Mutating a nanobody against a bacterial MGMT family protein

The target is a bacterial MGMT family protein with this sequence: MSWDPVYKLVKQIPRGRVTTYGALAKALRLRGGARTAGRALAATPTGRGIPWHRVVGDRGKLLIPEPYASLQRKLLESEGVKIVEFRVDFAKHGWTPKGAAKKAKRNVGGKKKKTR

The starting nanobody, numbered sequentially along its chain, is: QVQLAESGGGLVQAGGSLRLSCAASGRILFIYAMGWFRQAPGKERDFVAGIELLTGKTYYADSVKGRFTITRDNYKNTLYLQMDSLKPEDTAVYYCKGRVVGFMSSEYYDVWGQGTLVTVSS

Predicted starting complex, target first:
Amino acid sequence: MSWDPVYKLVKQIPRGRVTTYGALAKALRLRGGARTAGRALAATPTGRGIPWHRVVGDRGKLLIPEPYASLQRKLLESEGVKIVEFRVDFAKHGWTPKGAAKKAKRNVGGKKKKTR
Amino acid sequence: QVQLAESGGGLVQAGGSLRLSCAASGRILFIYAMGWFRQAPGKERDFVAGIELLTGKTYYADSVKGRFTITRDNYKNTLYLQMDSLKPEDTAVYYCKGRVVGFMSSEYYDVWGQGTLVTVSS
């Protein structure tokens, strides 16, 4: 199974911005949702410039354990991202890939519209 | 889960060279250290060489310093052991080891490959 679509999307996250595992999964329609996006990121090949550090949990929470937690924090801080109590301020630094966002006005009560 | 696969073993004459490879697959992002160990017949498994992946710092057993070189190809997610000036005493099964932290679980564990045989004839 190839995770290349995940890595292509992760490469689009701008420096100084973050997105969530859930937003990636929604944009790519990954079966298993955020957990599946997490598995793809855990398989990230090294040395290819894939900015895995720009992916965080719900409400900006940093989920990666040490020694990688410190690395993620250092990389984000070097990009101007402020981290308080293991959370990124998503209002300030959030980025949502196309296909993960709902339209500004809801026009089909609760059901997903992006597939038709 | 992380899987490690060694290759490059074989028969070589004393004074010769071999390069071992260890390909990592699966949940590889969270491997933070890798190394080579060897086990000669009837002996315990001994450390040969290691590397910390975040710092690049390397370590060698005294018996191989100056003859063996550990390197990592980050693009291929592959660990190498270049073995030069081989001696009959280097004959062993060589194992690749990875030290891994679990995603979201904070559990730390080791993963081993199945081994590759190196035979150095005199």

All structures and outcomes described here were computed, and none was measured in an experiment.

Variant 1 introduced Y32M+L54Y+Y108H, one mutation in each of the nanobody's binding loops, CDR1, CDR2 and CDR3. The starting design, the first incumbent, had no reliable placement on the target, so the old residues had no known partners. The variant underperformed in silico and was dropped. Its placement was also uncertain, leaving no contacts to explain the result.

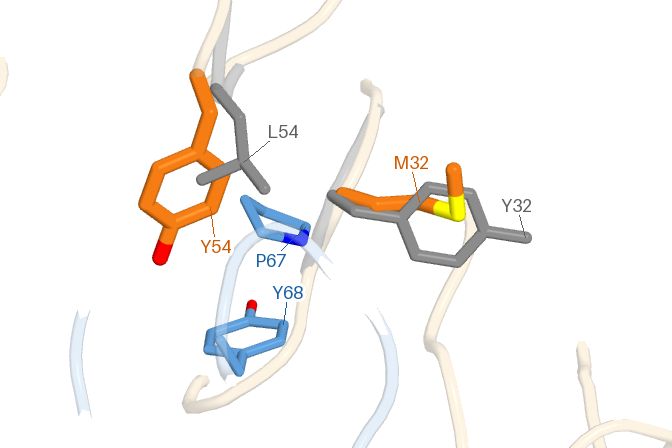
L54Y and Y32M near target P67 and Y68, with the old binder laid onto the new pose, old side chains in gray, new ones in orange and target residues in blue. The close-ups each come from a single predicted structure, whose polar contacts are dashed; the text goes by what most predictions agree on, which may be fewer bonds.

Variant 2 made the single mutation F103I in CDR3, exchanging an aromatic ring with no assignable contacts for a smaller, branched side chain. This was computed to be unfavorable. The model still could not settle on a binding mode, so the cause remained unclear.

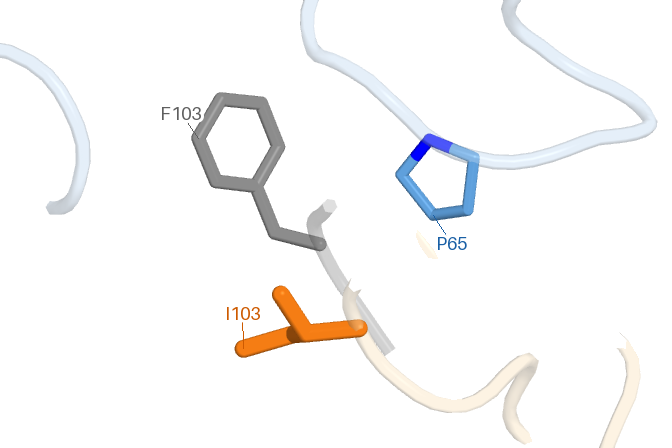
F103I near target P65, with the old binder laid onto the new pose.

Variant 3, M104S+S106D, made CDR3 more polar and added a negative charge, again at positions without known partners. The pair was expected to hurt binding. No dependable complex emerged to show why.

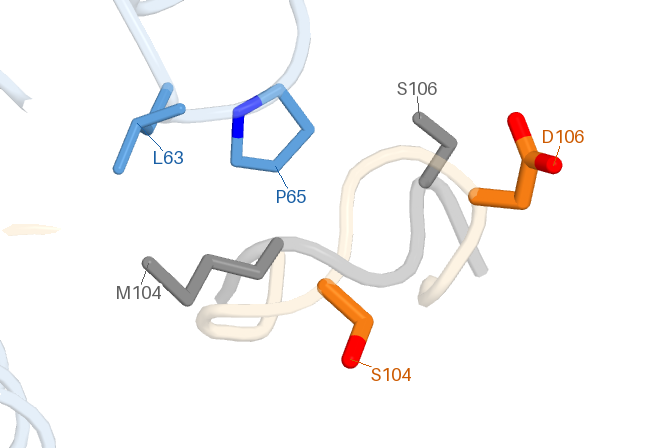
M104S and S106D with target L63 and P65.

Variant 4, L29V+S106G, shortened a side chain in CDR1 and removed one in CDR3, neither with established contacts. It was predicted to bind more weakly. Its position on the target was unresolved too, and the starting design remained the incumbent.

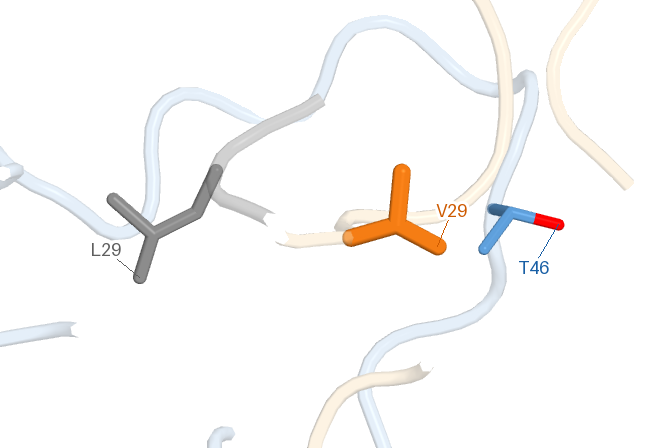
L29V near target T46, with the old binder laid onto the new pose.

Variant 5 reversed a charge in CDR1 with R27E, replacing an arginine that had no identifiable partner. It was predicted to bind far more tightly and became the incumbent. The nanobody now adopted a well-defined pose, in which E27 formed a salt bridge with target R39 and rested against target A42. An arginine in that spot would have faced another positive charge, so the mutation probably turned repulsion into attraction.

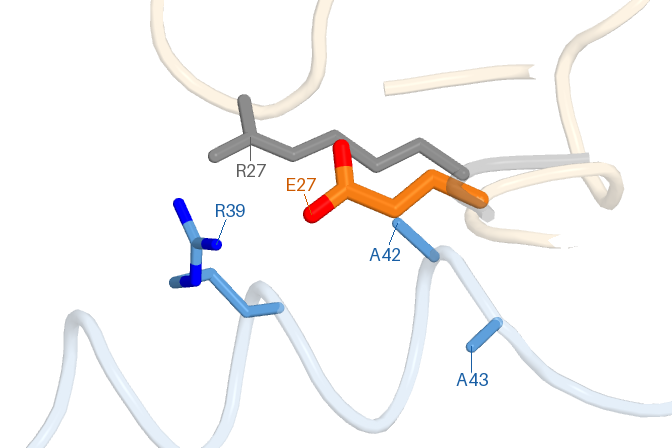
R27E with target R39, A42 and A43.

Variant 6 combined E52R+F103I. In CDR2, E52 had no consistent contact with the target, while F103 lay against target Y21 and G38. The variant outperformed the incumbent in silico, and both mutations were carried forward.

R52 also lacked a regular partner, but I103 kept the phenylalanine's contacts and added target I64. Binder M104 gained packing with target Y21 and A34, and E27 with R39, while binder L29 and Y75 lost their packing with target T44 and R48, respectively. Isoleucine may have let CDR3 sit more snugly on this largely nonpolar patch. However, F103I alone had been computed to be unfavorable in the starting design, so either its effect depended on the background or E52R supplied the gain.

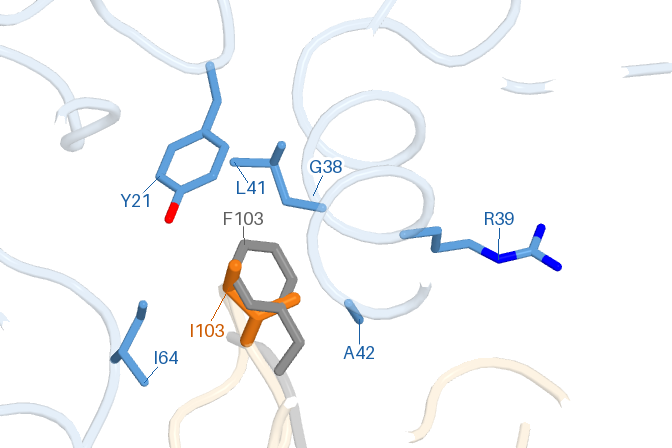
F103I with target Y21, G38, R39, L41, A42 and I64.

Variant 7 placed a large ring in CDR3 with G102Y, where the glycine had only grazed target P65. The mutation was predicted to diminish binding sharply and was discarded. Y102 made just a glancing contact with target R39. Glycine permits tight turns and close approaches, and the loop may have needed that freedom.

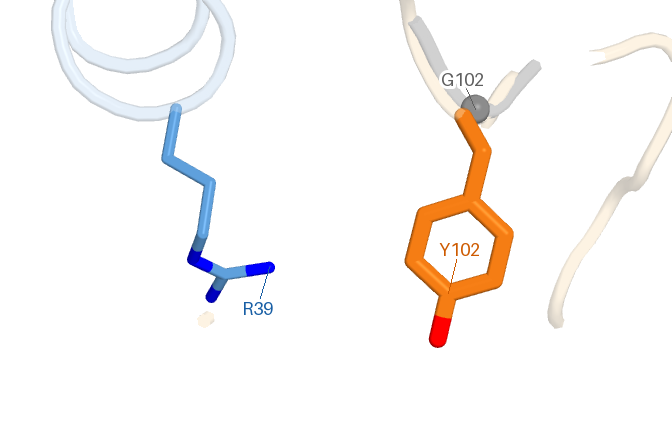
G102Y with target R39.

Variant 8 enlarged a CDR1 residue through A33I, at a position with no lasting target contact. Predicted binding was essentially unchanged, and the incumbent stayed. I33 did not engage the target either, which probably explained the tolerance. Binder M104 picked up packing with target R35 and G38, to no evident benefit.

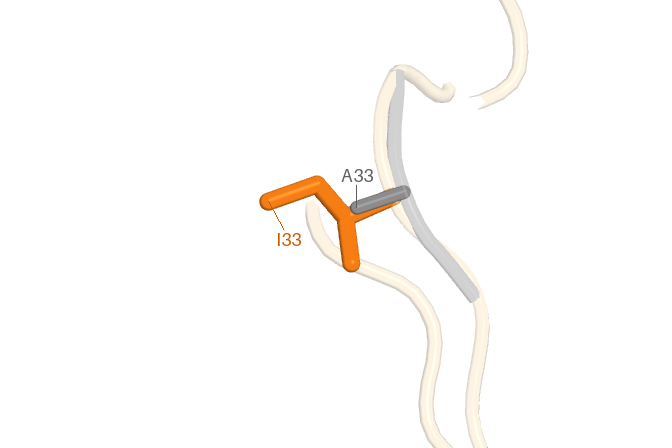
A33I, with no target residue close enough to be drawn.

Variant 9 tested M104W, replacing a methionine that nestled against target Y21, A34 and L63. It performed about as well as the incumbent in silico and was not kept. W104 preserved those contacts and also lay against target R35. The site apparently had room for a larger hydrophobic side chain but did not reward the extra bulk.

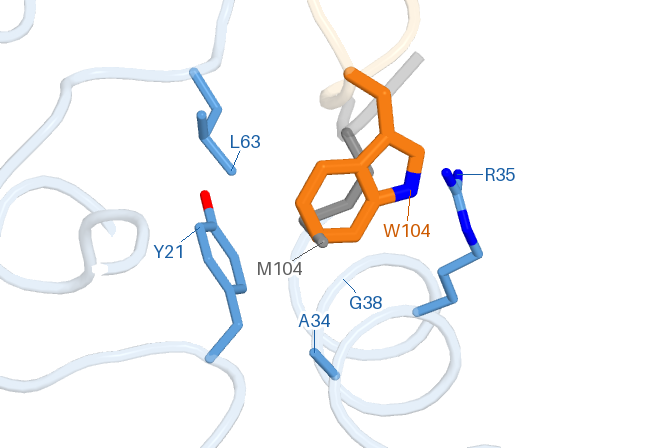
M104W with target Y21, A34, R35, G38 and L63.

Variant 10 brought together G26R+L54D+S106I. In CDR1, G26 had skimmed target A42 and A43. L54 in CDR2 had packed against target P67 and Y68, and S106 had lightly touched target L63 and P65. The combination was expected to hurt binding badly and was set aside.

The variant had no trustworthy pose. Aspartate would be a poor substitute for leucine against proline and tyrosine rings, and arginine would add bulk and positive charge beside the E27 salt bridge, but the individual effects could not be separated.

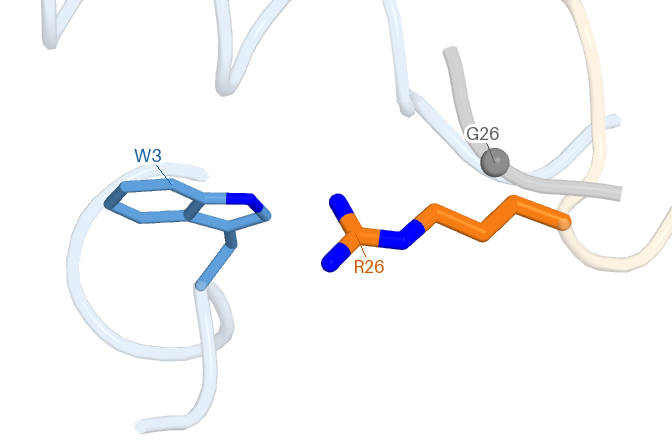
G26R near target W3, with the variant laid onto the earlier design's pose.

Variant 11 changed all three loops with Y32Q+L53W+R99K. Y32 had leaned on target P67 and Y68, whereas L53 and R99 had no persistent target contacts. Together the mutations were predicted to boost binding, and this variant took over as the incumbent.

Q32 only brushed target E66, P67 and Y68, W53 just reached Y68, and K99 had no stable partner. Elsewhere, binder L29 regained its packing with target T44 but lost a backbone hydrogen bond to Y68. Binder I103 gained target A42 and L63 while giving up I64, and binder F30 left A42. Because the new side chains touched so little, the gain may have come from a resettling of the loops, with no single mutation identifiable as the cause.

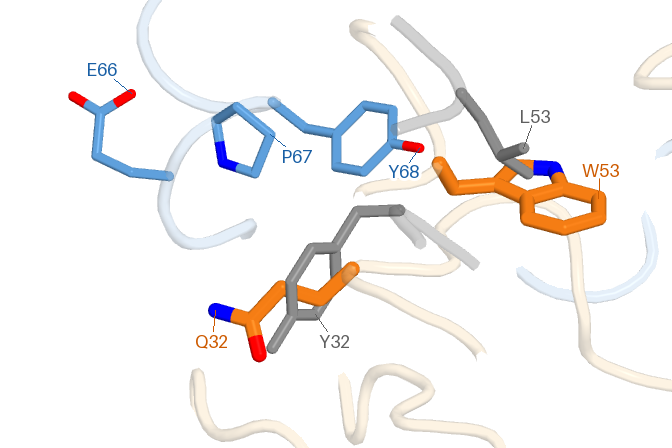
Y32Q and L53W with target E66, P67 and Y68.

Variant 12 reshaped CDR1 with I28A+L29F+I31W. The backbones of I28 and L29 had hydrogen-bonded to the backbone of target A42, and L29 had packed against target A42, T44 and W52. The backbone of I31 had bonded to target Y68. The computed effect was strongly unfavorable, so the incumbent stood.

W31 retained the bond to Y68, but the bonds to A42 disappeared. A28 merely grazed target A43, and F29 sat loosely by A42, A43 and T44. Binder E27 also lost its packing with R39 and A42, and I103 with L63. New packing of binder F30, L54 and V101 against target A42, L71 and Y68, respectively, did not compensate. The altered side chains probably displaced the loop, showing how even backbone hydrogen bonds can depend on side-chain fit.

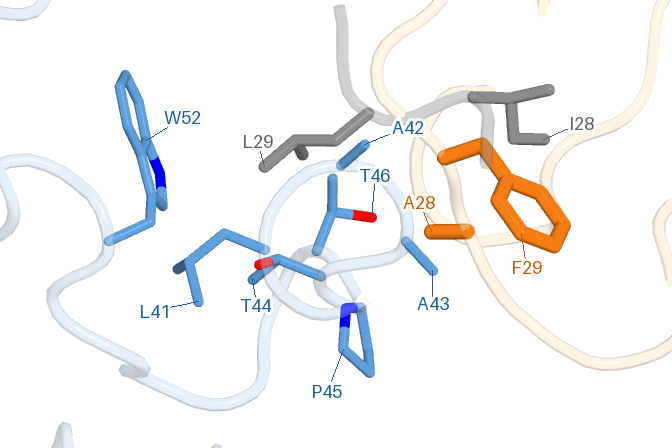
L29F and I28A with target L41, A42, A43, T44, P45, T46 and W52.

Variant 13, I103F+M104R, altered neighboring CDR3 residues. I103 had been seated against target Y21, G38, A42 and L63, and M104 against Y21, A34, R35 and L63. It was predicted to bind much more weakly and was rejected. The model could no longer place it with confidence. Phenylalanine at 103 had been compatible with a defined pose in variant 5, so suspicion fell more on R104, a positive charge entering a nonpolar patch beside target R35. That mutation was not tested alone.

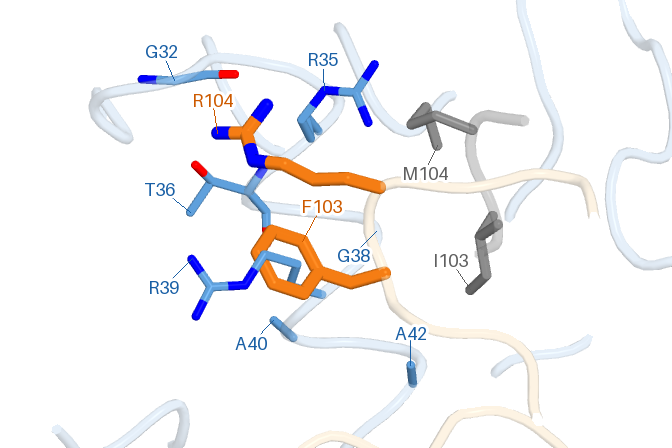
I103F and M104R near target G32, R35, G38, R39 and A42, with the variant laid onto the earlier design's pose.

Variant 14 introduced I31V+S106V. The backbone of I31 had hydrogen-bonded to target Y68, and the S106 side chain to the backbone of target L63. This pair fell far below the incumbent in silico, and its pose was uncertain. Valine has no hydroxyl to make the serine's bond, a plausible cost, although shortening I31 could also have unsettled CDR1.

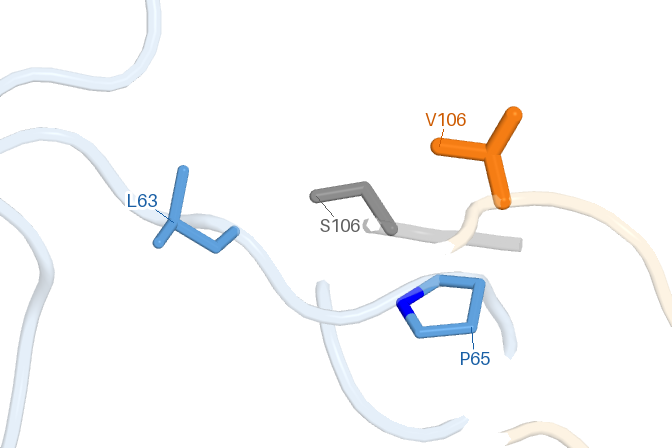
S106V with target L63 and P65.

Variant 15 paired G26R+F30Y in CDR1. G26 had been in marginal contact with target A42 and A43, while F30 had been tucked against target W52, I64 and Y68. The mutations were expected to hurt considerably and were not retained. No reliable pose remained. The tyrosine hydroxyl may have fitted poorly among hydrophobic neighbors, but G26R had also been present in variant 10 and could have contributed to both predicted losses.

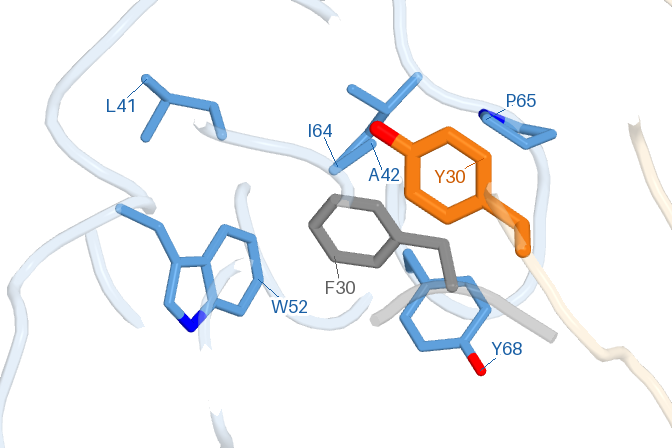
F30Y with target L41, A42, W52, I64, P65 and Y68.

Variant 16 carried only L54W, enlarging the CDR2 leucine that rested on target P67 and Y68. Predicted binding diminished greatly, and the incumbent was kept. The complex became poorly defined, and this time a single mutation was responsible. Leucine seemingly matched this surface in both size and polarity, consistent with the earlier results for variants containing tyrosine or aspartate here.

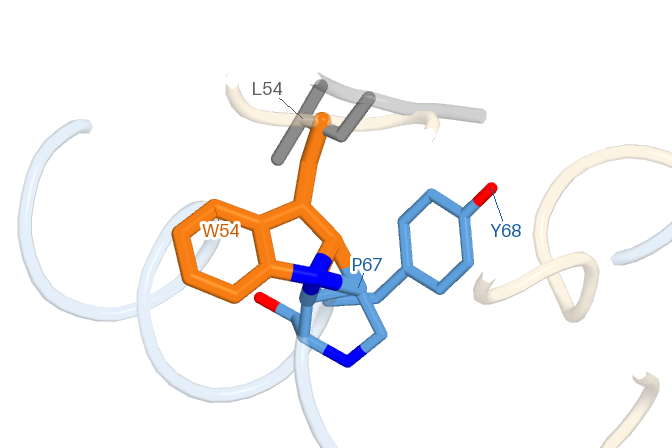
L54W with target P67 and Y68.

Variant 17 consisted of E27F+L29I+Y108A. E27 had supplied the salt bridge to target R39, and L29 had bonded to target A42 through its backbone while packing against A42, T44 and W52. In CDR3, Y108 had covered target P65 and E66 and hydrogen-bonded to their backbone. The set was computed to be highly unfavorable and was abandoned. It yielded no credible pose, probably because it removed both the charge pairing and the tyrosine's ring and hydroxyl while changing the shape of residue 29.

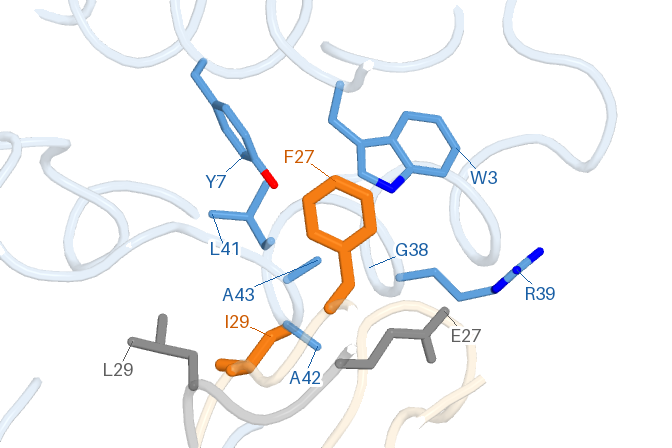
L29I and E27F near target R39, L41, A42 and A43, with the variant laid onto the earlier design's pose.

Variant 18 combined G26S+V101A+S106H. G26 had lightly touched target A42 and A43, V101 in CDR3 had pressed against target P65, and S106 had bonded to the backbone of target L63. It underperformed by a wide margin in silico and could not be placed reliably. Alanine would offer P65 less surface, histidine might not fit where serine did, and position 26 lost glycine's flexibility. Any of these could have mattered.

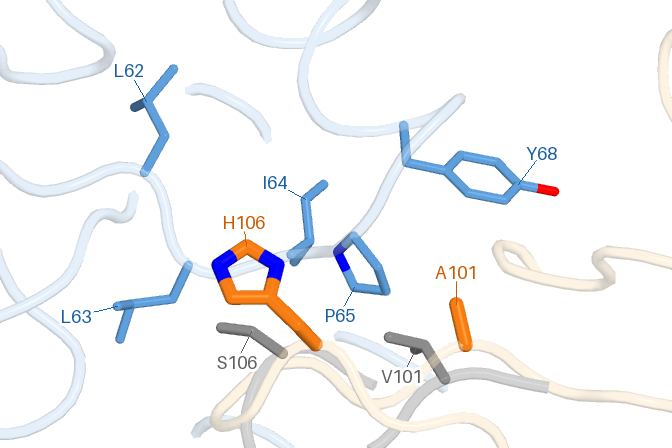
S106H and V101A with target L62, L63, I64, P65 and Y68.

The best design overall was variant 11, which carried R27E+Y32Q+E52R+L53W+R99K+F103I relative to the start. It had a confidently modelled interface and was predicted to bind far more tightly than the starting nanobody.

Its sequence was: QVQLAESGGGLVQAGGSLRLSCAASGEILFIQAMGWFRQAPGKERDFVAGIRWLTGKTYYADSVKGRFTITRDNYKNTLYLQMDSLKPEDTAVYYCKGKVVGIMSSEYYDVWGQGTLVTVSS

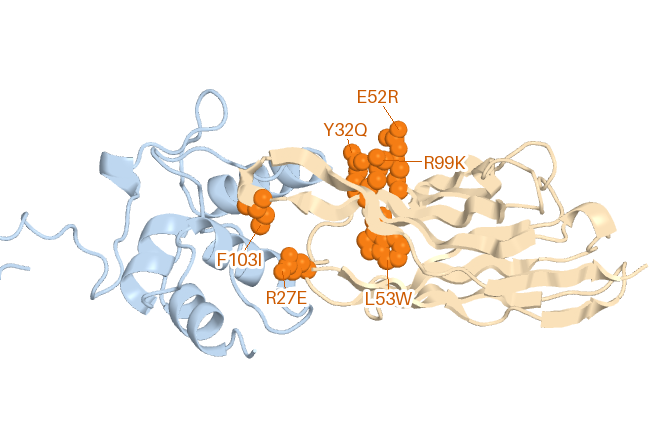
The whole final complex, with the target in pale blue, the binder in pale orange and side chains that differ from the start as orange spheres.

For this target, the predictions favored an acidic residue at binder position 27 facing target R39, the clearest gain from a single mutation. They also favored keeping the CDR1 stretch that followed it: I28 and L29 pairing their backbones with target A42, L29 and F30 supplying hydrophobic packing around target W52, and I31 bonding through its backbone to target Y68. In CDR2, they favored a medium-sized aliphatic residue, L54, against target P67 and Y68.

In CDR3, the preferred pattern was V101 against target P65, glycine at 102, and hydrophobic residues at 103 and 104 over target Y21 and L63, with methionine and tryptophan about equal at 104. The hydroxyls of S106 and Y108 bonded to exposed target backbone at L63, P65 and E66.

The firmest things to avoid, according to the predictions, were arginine at 27 and large rings at 54 or 102. Variants that replaced G26, L29, F30, I31, S106 or Y108, or put arginine at 104, also fared poorly in silico, but always carried other mutations, so those warnings were less certain.